An antibody against a helix-turn-helix domain protein from Actinomadura

The antibody covers a patch of the target made from two helices and the loops beside them. Its middle is greasy, lined by leucines, a valine and tyrosines, while charged side chains of both signs stand around it. The target is a helix-turn-helix domain protein from the bacterium Actinomadura, and proteins with this fold commonly bind DNA.

Target sequence: MSDRHDPDSISGEPTDDATNELRVYTVLEVAELLGVSRDTVFALLRTGELRSIRIRERGRRVTHGQLRAYLKRREDAADSDSA

Starting antibody, heavy-chain then light-chain variable domain: VH: QVQLQQSGSELVRPGASVKLSCKASGYTFTRYQLHWVKQRPGQGLEWIGTIIPLLDIAYYDEKFKNKATLTVDTSSSTAFMQLSSLTSEDSAVYFCTRLQGGQLGPYSLDYWGQGTLVTVSA VL: QAVVTQESALTTSPGETVTLTCRSSTGAVTTSKYANWVQEKPDHFFTGLIGDTNNRVPGVPARFSGSLIGHKAALTITGAQTEDESVYFCALLTLLQLVFGGGTKLTVL

The predicted pose of the binder on its target:
């Protein structure tokens, strides 16, 4: 029984594409979305493969656009060679 | 309770397209990867692709890039897979499954839909 | 493209310990592949058993365990039961991609 104060709906997160474009993600959230460890996400950030911003007082965040751009670049690289 | 409820069986003609659905309930649909899997009679499992609903980005196995299109409707917590230019090789049962992840959580294909049978008539 | 290989069939007896394995053509299976084990029961009924190498899905009996052994992912059934007769698939996860093994038919006699 988990009581984490999630909104109680299946769609408790923003569902509007325009609203999603404003969203930023923590490293933990990126790891969960990509299905990888936090260490993997930190490595991507360190190498610059995944871009990020700093938000005053809150620290490093990955924007929705930065995450989508990373994934599109990775898809394009896979298409151009036999990964 | 987590459920992935898939649409009913399809009987279609060669060359047509079909759109299958997978309705999720009991969890935050947008947070988790949803994977689509094919099983032909007497065969093992083939991964078709995945979609991350919150990001609306899909990845496909090379064999399915020109066959399958994955989309979502987050307002109804429903994922879709369209199969185009159907041939007899597309006759199979198709499944959706989620990739569970907790905070630092175990990445598990814990819940599976019941499958949708697609039969492409000769 | 990675090829994931499993034993095609194994036979065991009630009460015995049996281990199914999962090998990758690209090299050793490590924790970074997040190995999954999935059971197929009759009528295309799939359920997850193990995720992330060794994490039992809630509700799965304790006799099922996952591990890495000799560069392979492994599913061990300690004290096999007749209802464990099923097909077992391993799946290896890389970024946004899965590769399934061919499945192991387990017979319990």
């Amino acid at each position: 029984m988990s009581d984490r104060h999630d909104p109680d709906s299946i769609s408790g997160e923003p569902t509007d594409d325009a609203t999603n474009e404003l969203r930023v993600y923590t490293v933990l959230e990126v790891a969960e979305l990509l299905g990888v460890s936090r260490d993997t996400v930190f490595a991507l950030l360190r190498t610059g493969e995944l871009r990020s911003i700093r938000i005053r007082e809150r620290g490093r965040r990955v924007t929705h656009g930065q995450l989508r751009a990373y994934l599109k670049r990775r898809e394009d690289a896979a298409d151009s060679d036999s990964a | 309770q987590v459920q992935l409820q898939q649409s009913g069986s399809e009987l279609v003609r060669p060359g047509a397209s079909v759109k299958l659905s997978c309705k999720a309930s009991g969890y935050t649909f947008t947070r988790y990867q949803l994977h689509w899997v094919k099983q032909r009679p007497g065969q093992g499992l083939e991964w078709i692709g995945t979609i991350i609903p919150l990001l609306d980005i899909a990845y496909y196995d090379e064999k399915f890039k020109n066959k399958a299109t994955l989309t979502v409707d987050t307002s109804s917590s429903t994922a879709f897979m369209q199969l185009s230019s159907l041939t007899s090789e597309d006759s199979a049962v198709y499944f959706c499954t989620r990739l569970q992840g907790g905070q630092l959580g175990p990445y598990s294909l814990d819940y599976w839909g019941q499958g949708t049978l697609v039969t492409v008539s000769a | 493209q990675a090829v994931v290989t499993q034993e095609s069939a194994l036979t065991t007896s009630p009460g015995e310990t049996v281990t199914l394995t999962c090998r990758s053509s690209t090299g050793a299976v490590t924790t970074s592949k997040y190995a999954n084990w999935v059971q197929e029961k009759p009528d295309h009924f799939f359920t997850g058993l193990i995720g992330d190498t060794n994490n039992r899905v809630p509700g799965v009996p304790a006799r099922f365990s996952g591990s890495l052994i000799g560069h392979k992912a492994a599913l061990t059934i300690t004290g096999a039961q007749t209802e464990d007769e099923s097909v077992y698939f391993c799946a290896l996860l890389t970024l946004l991609q899965l590769v399934f093994g061919g499945g192991t038919k387990l017979t319990v006699l």

Numbering runs sequentially along each chain. No binding was measured here: the structures and the effects described are both the output of a structure prediction model.

In the starting model, the second heavy-chain loop (CDR-H2) does much of the work. Its I52, L54 and L55 pack on the target's L33, Y25 and L67, while I57 and Y59 reach L71. The third heavy-chain loop (CDR-H3) places Y107 against the target's G35 and V36. On the light chain, Y34 meets V36 and S37, L95 packs on L34, Y70 and R74, and L96 touches L71. Each design below changes one or two residues of the working design, which is at first the starting antibody.

Heavy-chain L55E/light-chain L95I within the binding region of the binder strongly disfavors binding to the target, by prediction. Heavy-chain L55, in CDR-H2, packs on the target's Y25 and L67, and its backbone hydrogen-bonds to R68. Light-chain L95, in CDR-L3, packs on L34, Y70 and R74. The model places neither new side chain reliably. A charged glutamate probably suits the greasy spot at 55 poorly, but the pair cannot show how much each mutation costs. The starting antibody remains the working design.

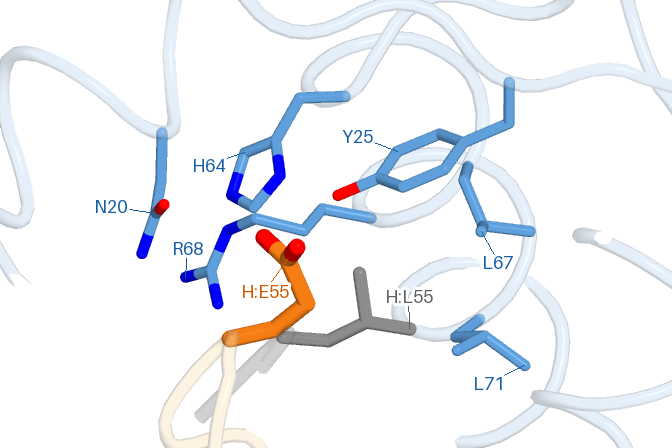
Heavy-chain L55E laid onto the earlier design's pose, with the old side chain in gray, the new one in orange and the target's N20, Y25, H64, L67, R68 and L71 in blue. The close-ups each come from a single predicted structure, whose polar contacts are dashed; the description keeps to bonds found in a majority of the models.

The heavy-chain R31I/Q103W variant's affinity probably sinks below that of the working design. R31, in CDR-H1, sits close to the target's R23, a residue of like charge, and Q103, in CDR-H3, hydrogen-bonds to E32 through its backbone. Neither replacement has a dependable position in the model. Removing R31 should ease a repulsion, so the bulk of tryptophan at 103 may be the problem, though the two changes are not separated. The starting antibody is kept.

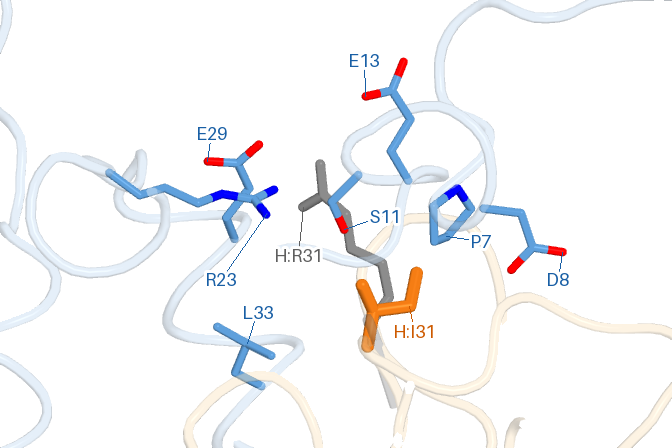
Heavy-chain R31I, shown with the target's P7, D8, S11, E13, R23, E29 and L33.

Per the model, heavy-chain Y59R probably enhances recognition of the target. Y59, in CDR-H2, packs on the target's L71 and E75, and its side chain hydrogen-bonds to the backbone of L71. R59 keeps that hydrogen bond and the packing on E75, gives up the packing on L71, and adds a salt bridge with E75. The binder also shifts a little on the target. Pairing a positive charge with the acidic E75 likely helps. The antibody with R59 becomes the working design.

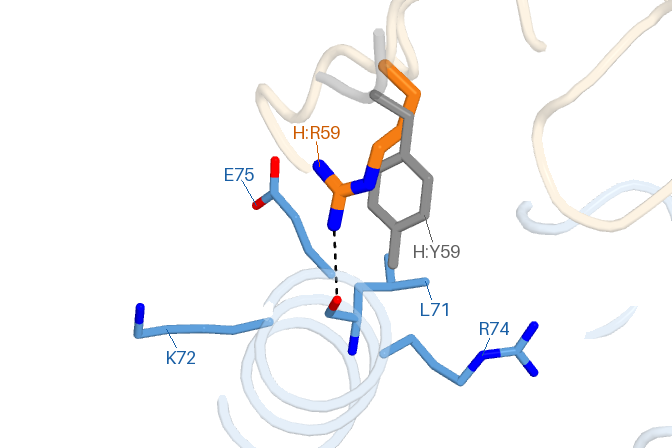
Heavy-chain Y59R, shown with the target's L71, K72, R74 and E75.

In silico, heavy-chain R59Y/Y107N should lower affinity for the target. The first mutation restores the starting tyrosine, which regains packing on the target's L71 but loses the salt bridge with E75. At 107, in CDR-H3, tyrosine packs on G35 and V36 and hydrogen-bonds to the backbone of A31 and V36; asparagine keeps contact only with G35. The smaller, more polar side chain probably covers V36 less well, but either mutation could carry the loss. The working design keeps R59 and Y107.

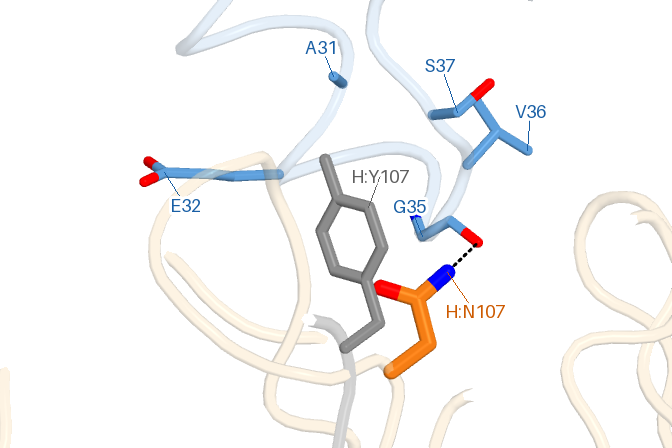
Heavy-chain Y107N, shown with the target's A31, E32, G35, V36 and S37.

The binder with light-chain Q97R should bind the target about as avidly as the working design. Position 97 lies in CDR-L3, yet neither glutamine nor arginine makes a steady contact with the target. With nothing nearby to pair with, the added charge presumably has little to act on. The mutation is not carried forward.

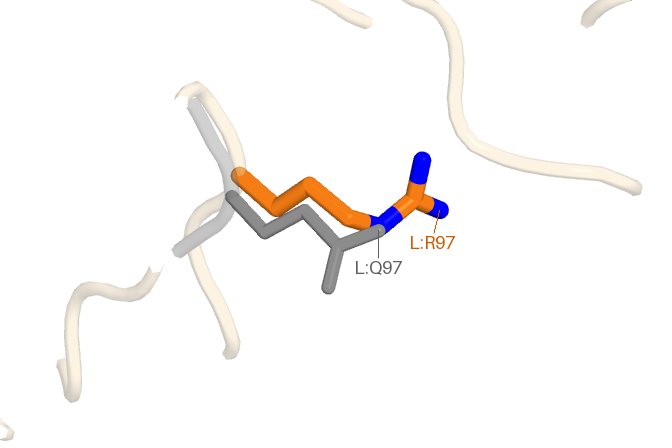
Light-chain Q97R, where no target residue is close enough to be drawn.

With heavy-chain I52E, the binder holds the target much less firmly in the prediction. I52, in CDR-H2, packs on the target's L33, a greasy contact near the middle of the interface. The model finds no trustworthy position for E52. Since this mutation stands alone, the loss belongs to it, and the likely reason is a charge put where a greasy side chain had been packed. I52 stays.

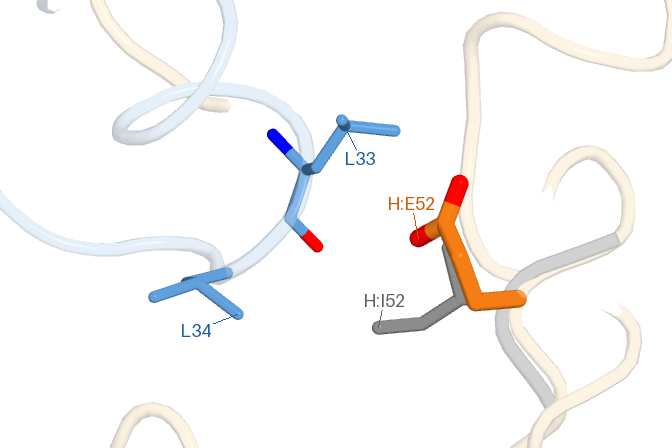
Heavy-chain I52E laid onto the earlier design's pose, shown with the target's L33 and L34.

Heavy-chain I57E within the binding region of the binder strongly disfavors binding to the target, according to the model. I57, in CDR-H2, packs on the target's R68 and L71. E57 still packs on L71 and even forms a salt bridge with R68, so the listed contacts do not explain so large a drop. One possibility is that the new pairing does not repay the cost of burying a charge beside L71. The working design keeps I57.

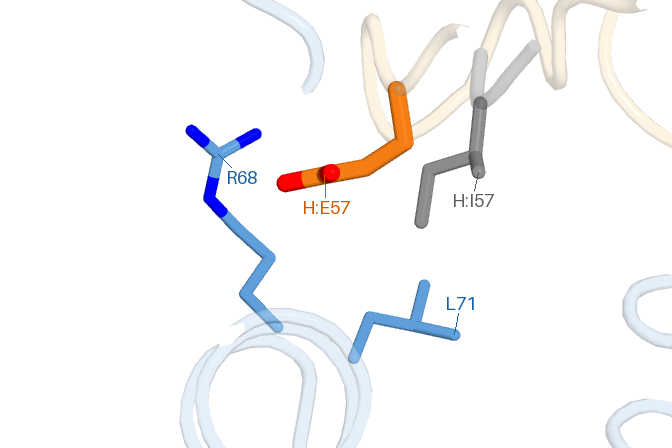
Heavy-chain I57E, shown with the target's R68 and L71.

The heavy-chain L54F/Y107E variant's affinity probably sinks far below that of the working design. L54, in CDR-H2, packs on the target's R23, Y25 and L33, while Y107 rests on G35 and V36. Neither phenylalanine nor glutamate is placed with confidence. A larger ring at 54 and a negative charge at 107 are both plausible causes, and this design cannot tell them apart. Both original residues stay.

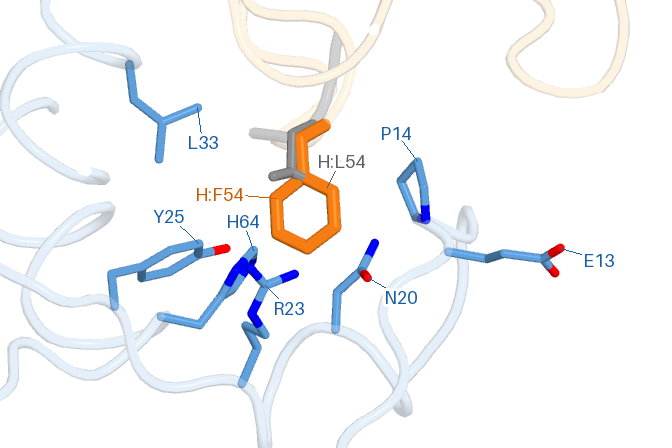
Heavy-chain L54F, shown with the target's E13, P14, N20, R23, Y25, L33 and H64.

Per the model, heavy-chain L54W probably impairs recognition of the target severely. The same leucine, packed among the target's R23, Y25 and L33, is now changed by itself, and the tryptophan has no reliable position. Tryptophan is greasy too, so its size is the likelier fault: the space that holds leucine seems not to admit a large aromatic ring. L54 remains in the working design.

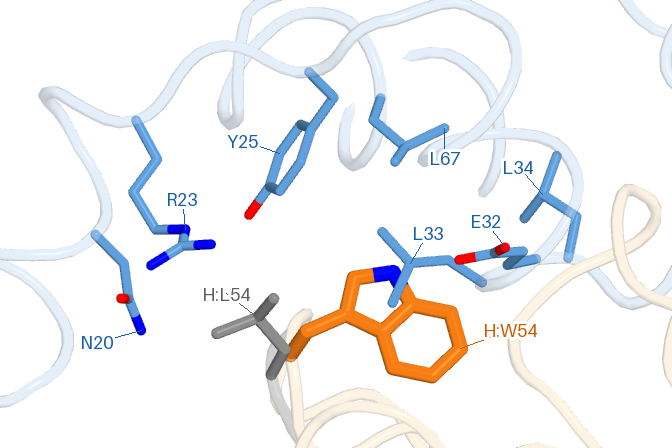
Heavy-chain L54W laid onto the earlier design's pose, shown with the target's N20, R23, Y25, E32, L33, L34 and L67.

In silico, light-chain L96M should barely alter affinity for the target. L96, in CDR-L3, packs on the target's L71, and so does M96, a side chain of similar size and greasiness. Elsewhere in this model, heavy-chain R59 loses its contacts with L71 and E75, while heavy-chain I57 gains packing on K72 and light-chain L95 on L71. These changes may offset one another. The working design keeps L96.

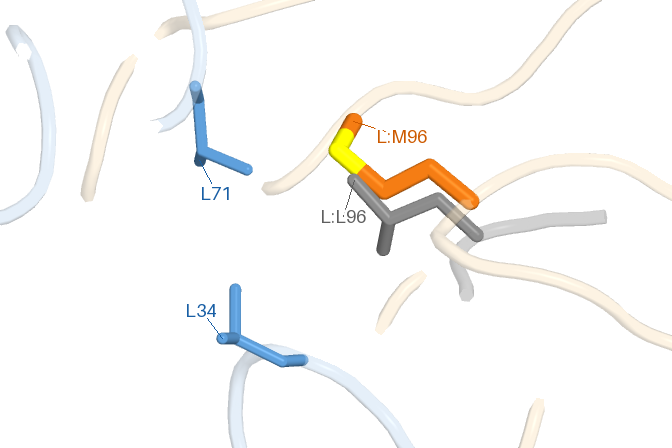
Light-chain L96M, shown with the target's L34 and L71.

The binder with heavy-chain I57V/Y107R should bind the target more avidly than the working design. V57 is a slightly smaller greasy residue that still packs on the target's L71 but loses R68. R107 keeps the packing on G35 and V36 and the hydrogen bond to the backbone of V36, while losing the one to A31. Light-chain Y34 gains a hydrogen bond to T40. The contacts do not clearly account for the gain, nor do they say which mutation brings it. Both enter the working design.

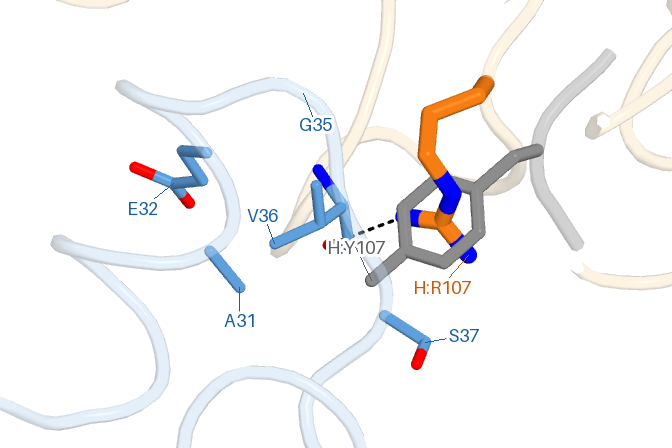
Heavy-chain Y107R, shown with the target's A31, E32, G35, V36 and S37.

With heavy-chain L55M/G102D, the binder holds the target less firmly in the prediction. M55 gives up the target's Y25 but packs on H64, L67 and R68, and its backbone keeps the hydrogen bond to R68. In CDR-H3, D102 only grazes E32, and bringing one acid near another may be unfavorable. The binder shifts, and heavy-chain L54 loses R23 while light-chain L96 loses L71. The share of each mutation stays unknown, and neither is kept.

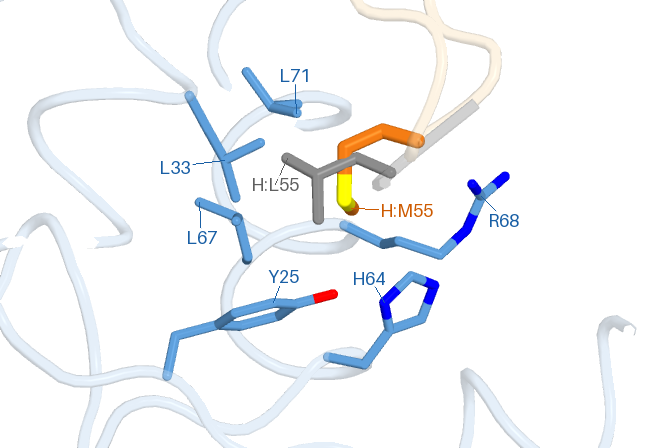
Heavy-chain L55M, tried together with G102D, shown with the target's Y25, L33, H64, L67, R68 and L71.

Heavy-chain G101N/light-chain T94D within the binding region of the binder favors binding to the target, the model predicts. In CDR-H3, G101 makes only slight contact with the target's E32, whereas N101 packs on it, probably because glycine has no side chain to offer. In CDR-L3, neither T94 nor D94 makes a steady contact. Light-chain Y34 loses its packing on S37 and its hydrogen bond to T40. The new contact at 101 is suggestive, but the pair is untested apart. Both mutations join the working design.

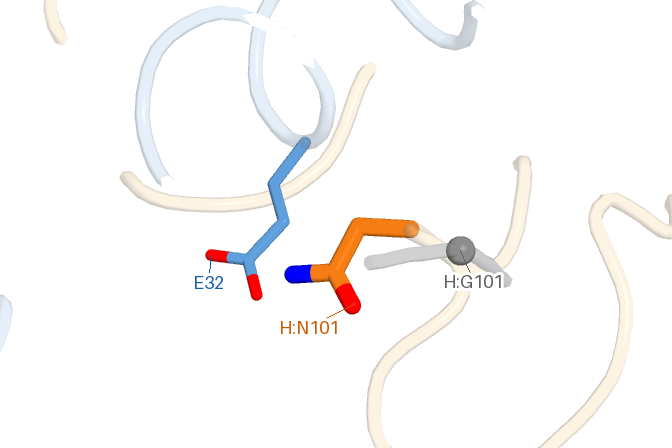
Heavy-chain G101N, shown with the target's E32.

The heavy-chain N101A variant's affinity probably stays about level with that of the working design. Alanine still packs on the target's E32, and heavy-chain Q103 gains packing on L28. The polar end of asparagine therefore seems unnecessary, and a small side chain appears to be enough. N101 stays in the working design.

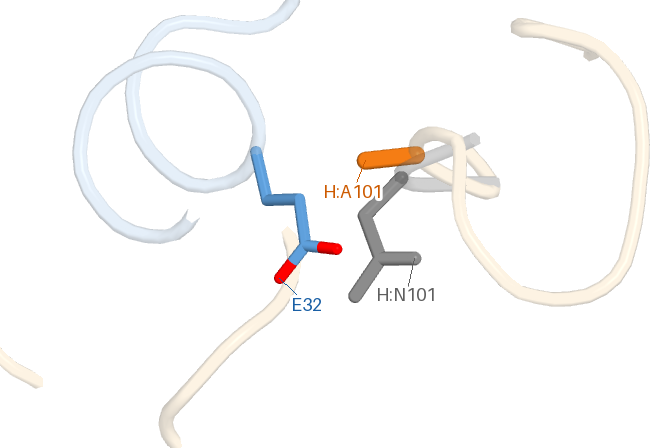
Heavy-chain N101A, with the old binder laid onto the new pose, shown with the target's E32.

Per the model, heavy-chain R59Y/Q103L probably impairs recognition of the target. Y59 again packs on the target's L71 and E75 but lacks the salt bridge with E75. Q103, which packs on E32 in the working design, becomes a leucine that scarcely meets it. Heavy-chain E62 also comes close to D79, a residue of like charge. Losing the positive charge at 59 probably contributes, though Q103L may as well. R59 and Q103 are kept.

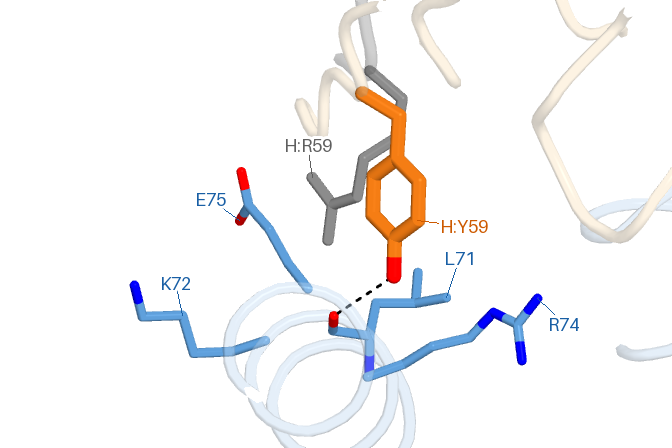
Heavy-chain R59Y, tried together with Q103L, shown with the target's L71, K72, R74 and E75.

In silico, heavy-chain L55M/light-chain Y34G should lower affinity for the target sharply. M55 retains the contacts of L55 with the target's Y25, L67 and R68 and adds H64. In CDR-L1, Y34 packs on V36 and hydrogen-bonds to the backbone of S37; G34 makes no steady contact. Losing the whole tyrosine side chain looks the likelier cause, but the pair does not prove it. The working design is unchanged.

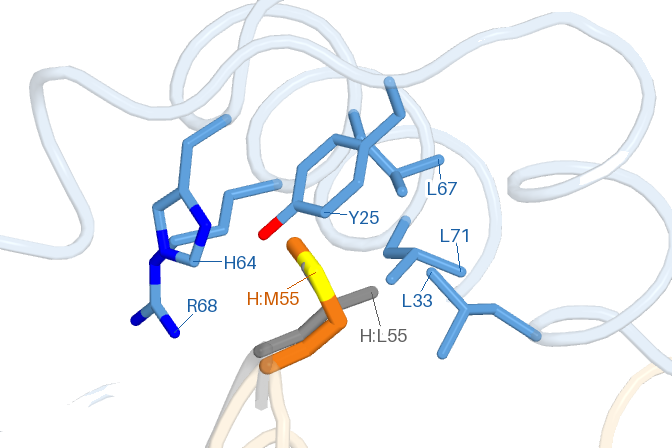
Heavy-chain L55M, tried together with light-chain Y34G, shown with the target's Y25, L33, H64, L67, R68 and L71.

The binder with heavy-chain T28Y/light-chain L95M should bind the target about as avidly as the working design. In CDR-H1, T28 makes no steady contact and Y28 only brushes the target's H5. M95 keeps L34, Y70 and R74, adds V36, and hydrogen-bonds to R74 through its backbone. Light-chain D94 gains a salt bridge with R74, and the binder shifts. Why these added contacts bring no predicted gain is unclear. Neither mutation is adopted.

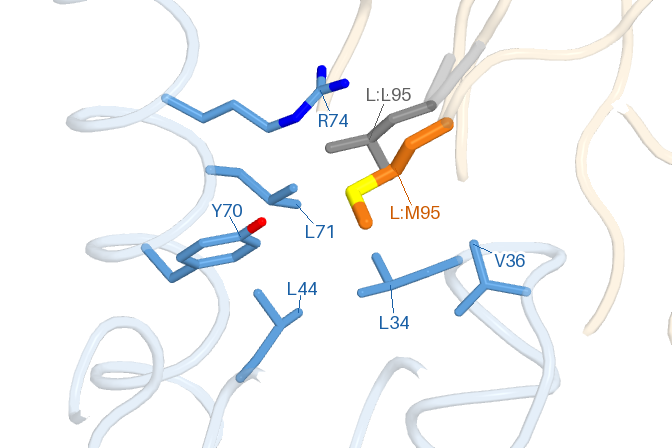
Light-chain L95M, shown with the target's L34, V36, L44, Y70, L71 and R74.

The best design overall is therefore the one set by heavy-chain G101N/light-chain T94D. Relative to the start it carries heavy-chain I57V, Y59R, G101N and Y107R and light-chain T94D, and its predicted binding is far stronger.

Best design, heavy-chain then light-chain variable domain: VH: QVQLQQSGSELVRPGASVKLSCKASGYTFTRYQLHWVKQRPGQGLEWIGTIIPLLDVARYDEKFKNKATLTVDTSSSTAFMQLSSLTSEDSAVYFCTRLQNGQLGPRSLDYWGQGTLVTVSA VL: QAVVTQESALTTSPGETVTLTCRSSTGAVTTSKYANWVQEKPDHFFTGLIGDTNNRVPGVPARFSGSLIGHKAALTITGAQTEDESVYFCALLDLLQLVFGGGTKLTVL

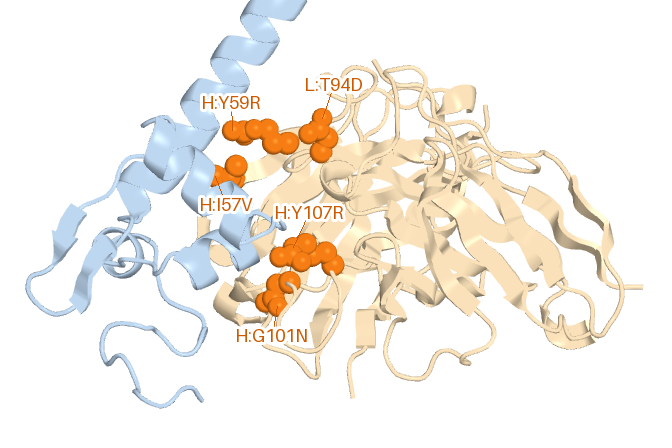
The whole complex, with the target in pale blue, the binder in pale orange and the side chains that differ from the start as orange spheres.

For this target, the predictions favor a greasy CDR-H2 with closely fitted sizes. Heavy-chain 52 wants isoleucine rather than glutamate, and 54 wants leucine rather than tryptophan, with phenylalanine doubtful because it was tried only in a pair. Position 57 accepts isoleucine or valine but not glutamate, even though glutamate can reach the target's R68. Leucine is the safest choice at 55, since glutamate and methionine appear only in losing pairs. At 59, arginine beats tyrosine when tested alone. Its salt bridge with E75 is a reasonable explanation, although that contact also vanishes in one design of unchanged predicted affinity.

In CDR-H3, position 107 seems to want a side chain long enough to cover the target's G35 and V36; arginine and tyrosine do this, while asparagine and glutamate come only in losing pairs. A small side chain serves at 101, where asparagine and alanine are predicted equal. Glutamine is the prudent choice at 103, as tryptophan and leucine both sit in losing pairs. On the light chain, the predictions favor keeping tyrosine at 34, and leucine or methionine at 95 and 96. Position 97 offers little to gain from the one change tried, and the value of aspartate at 94 is unresolved. Above all, avoid acids against the target's L33 and L71, and avoid large rings in the space filled by heavy-chain L54.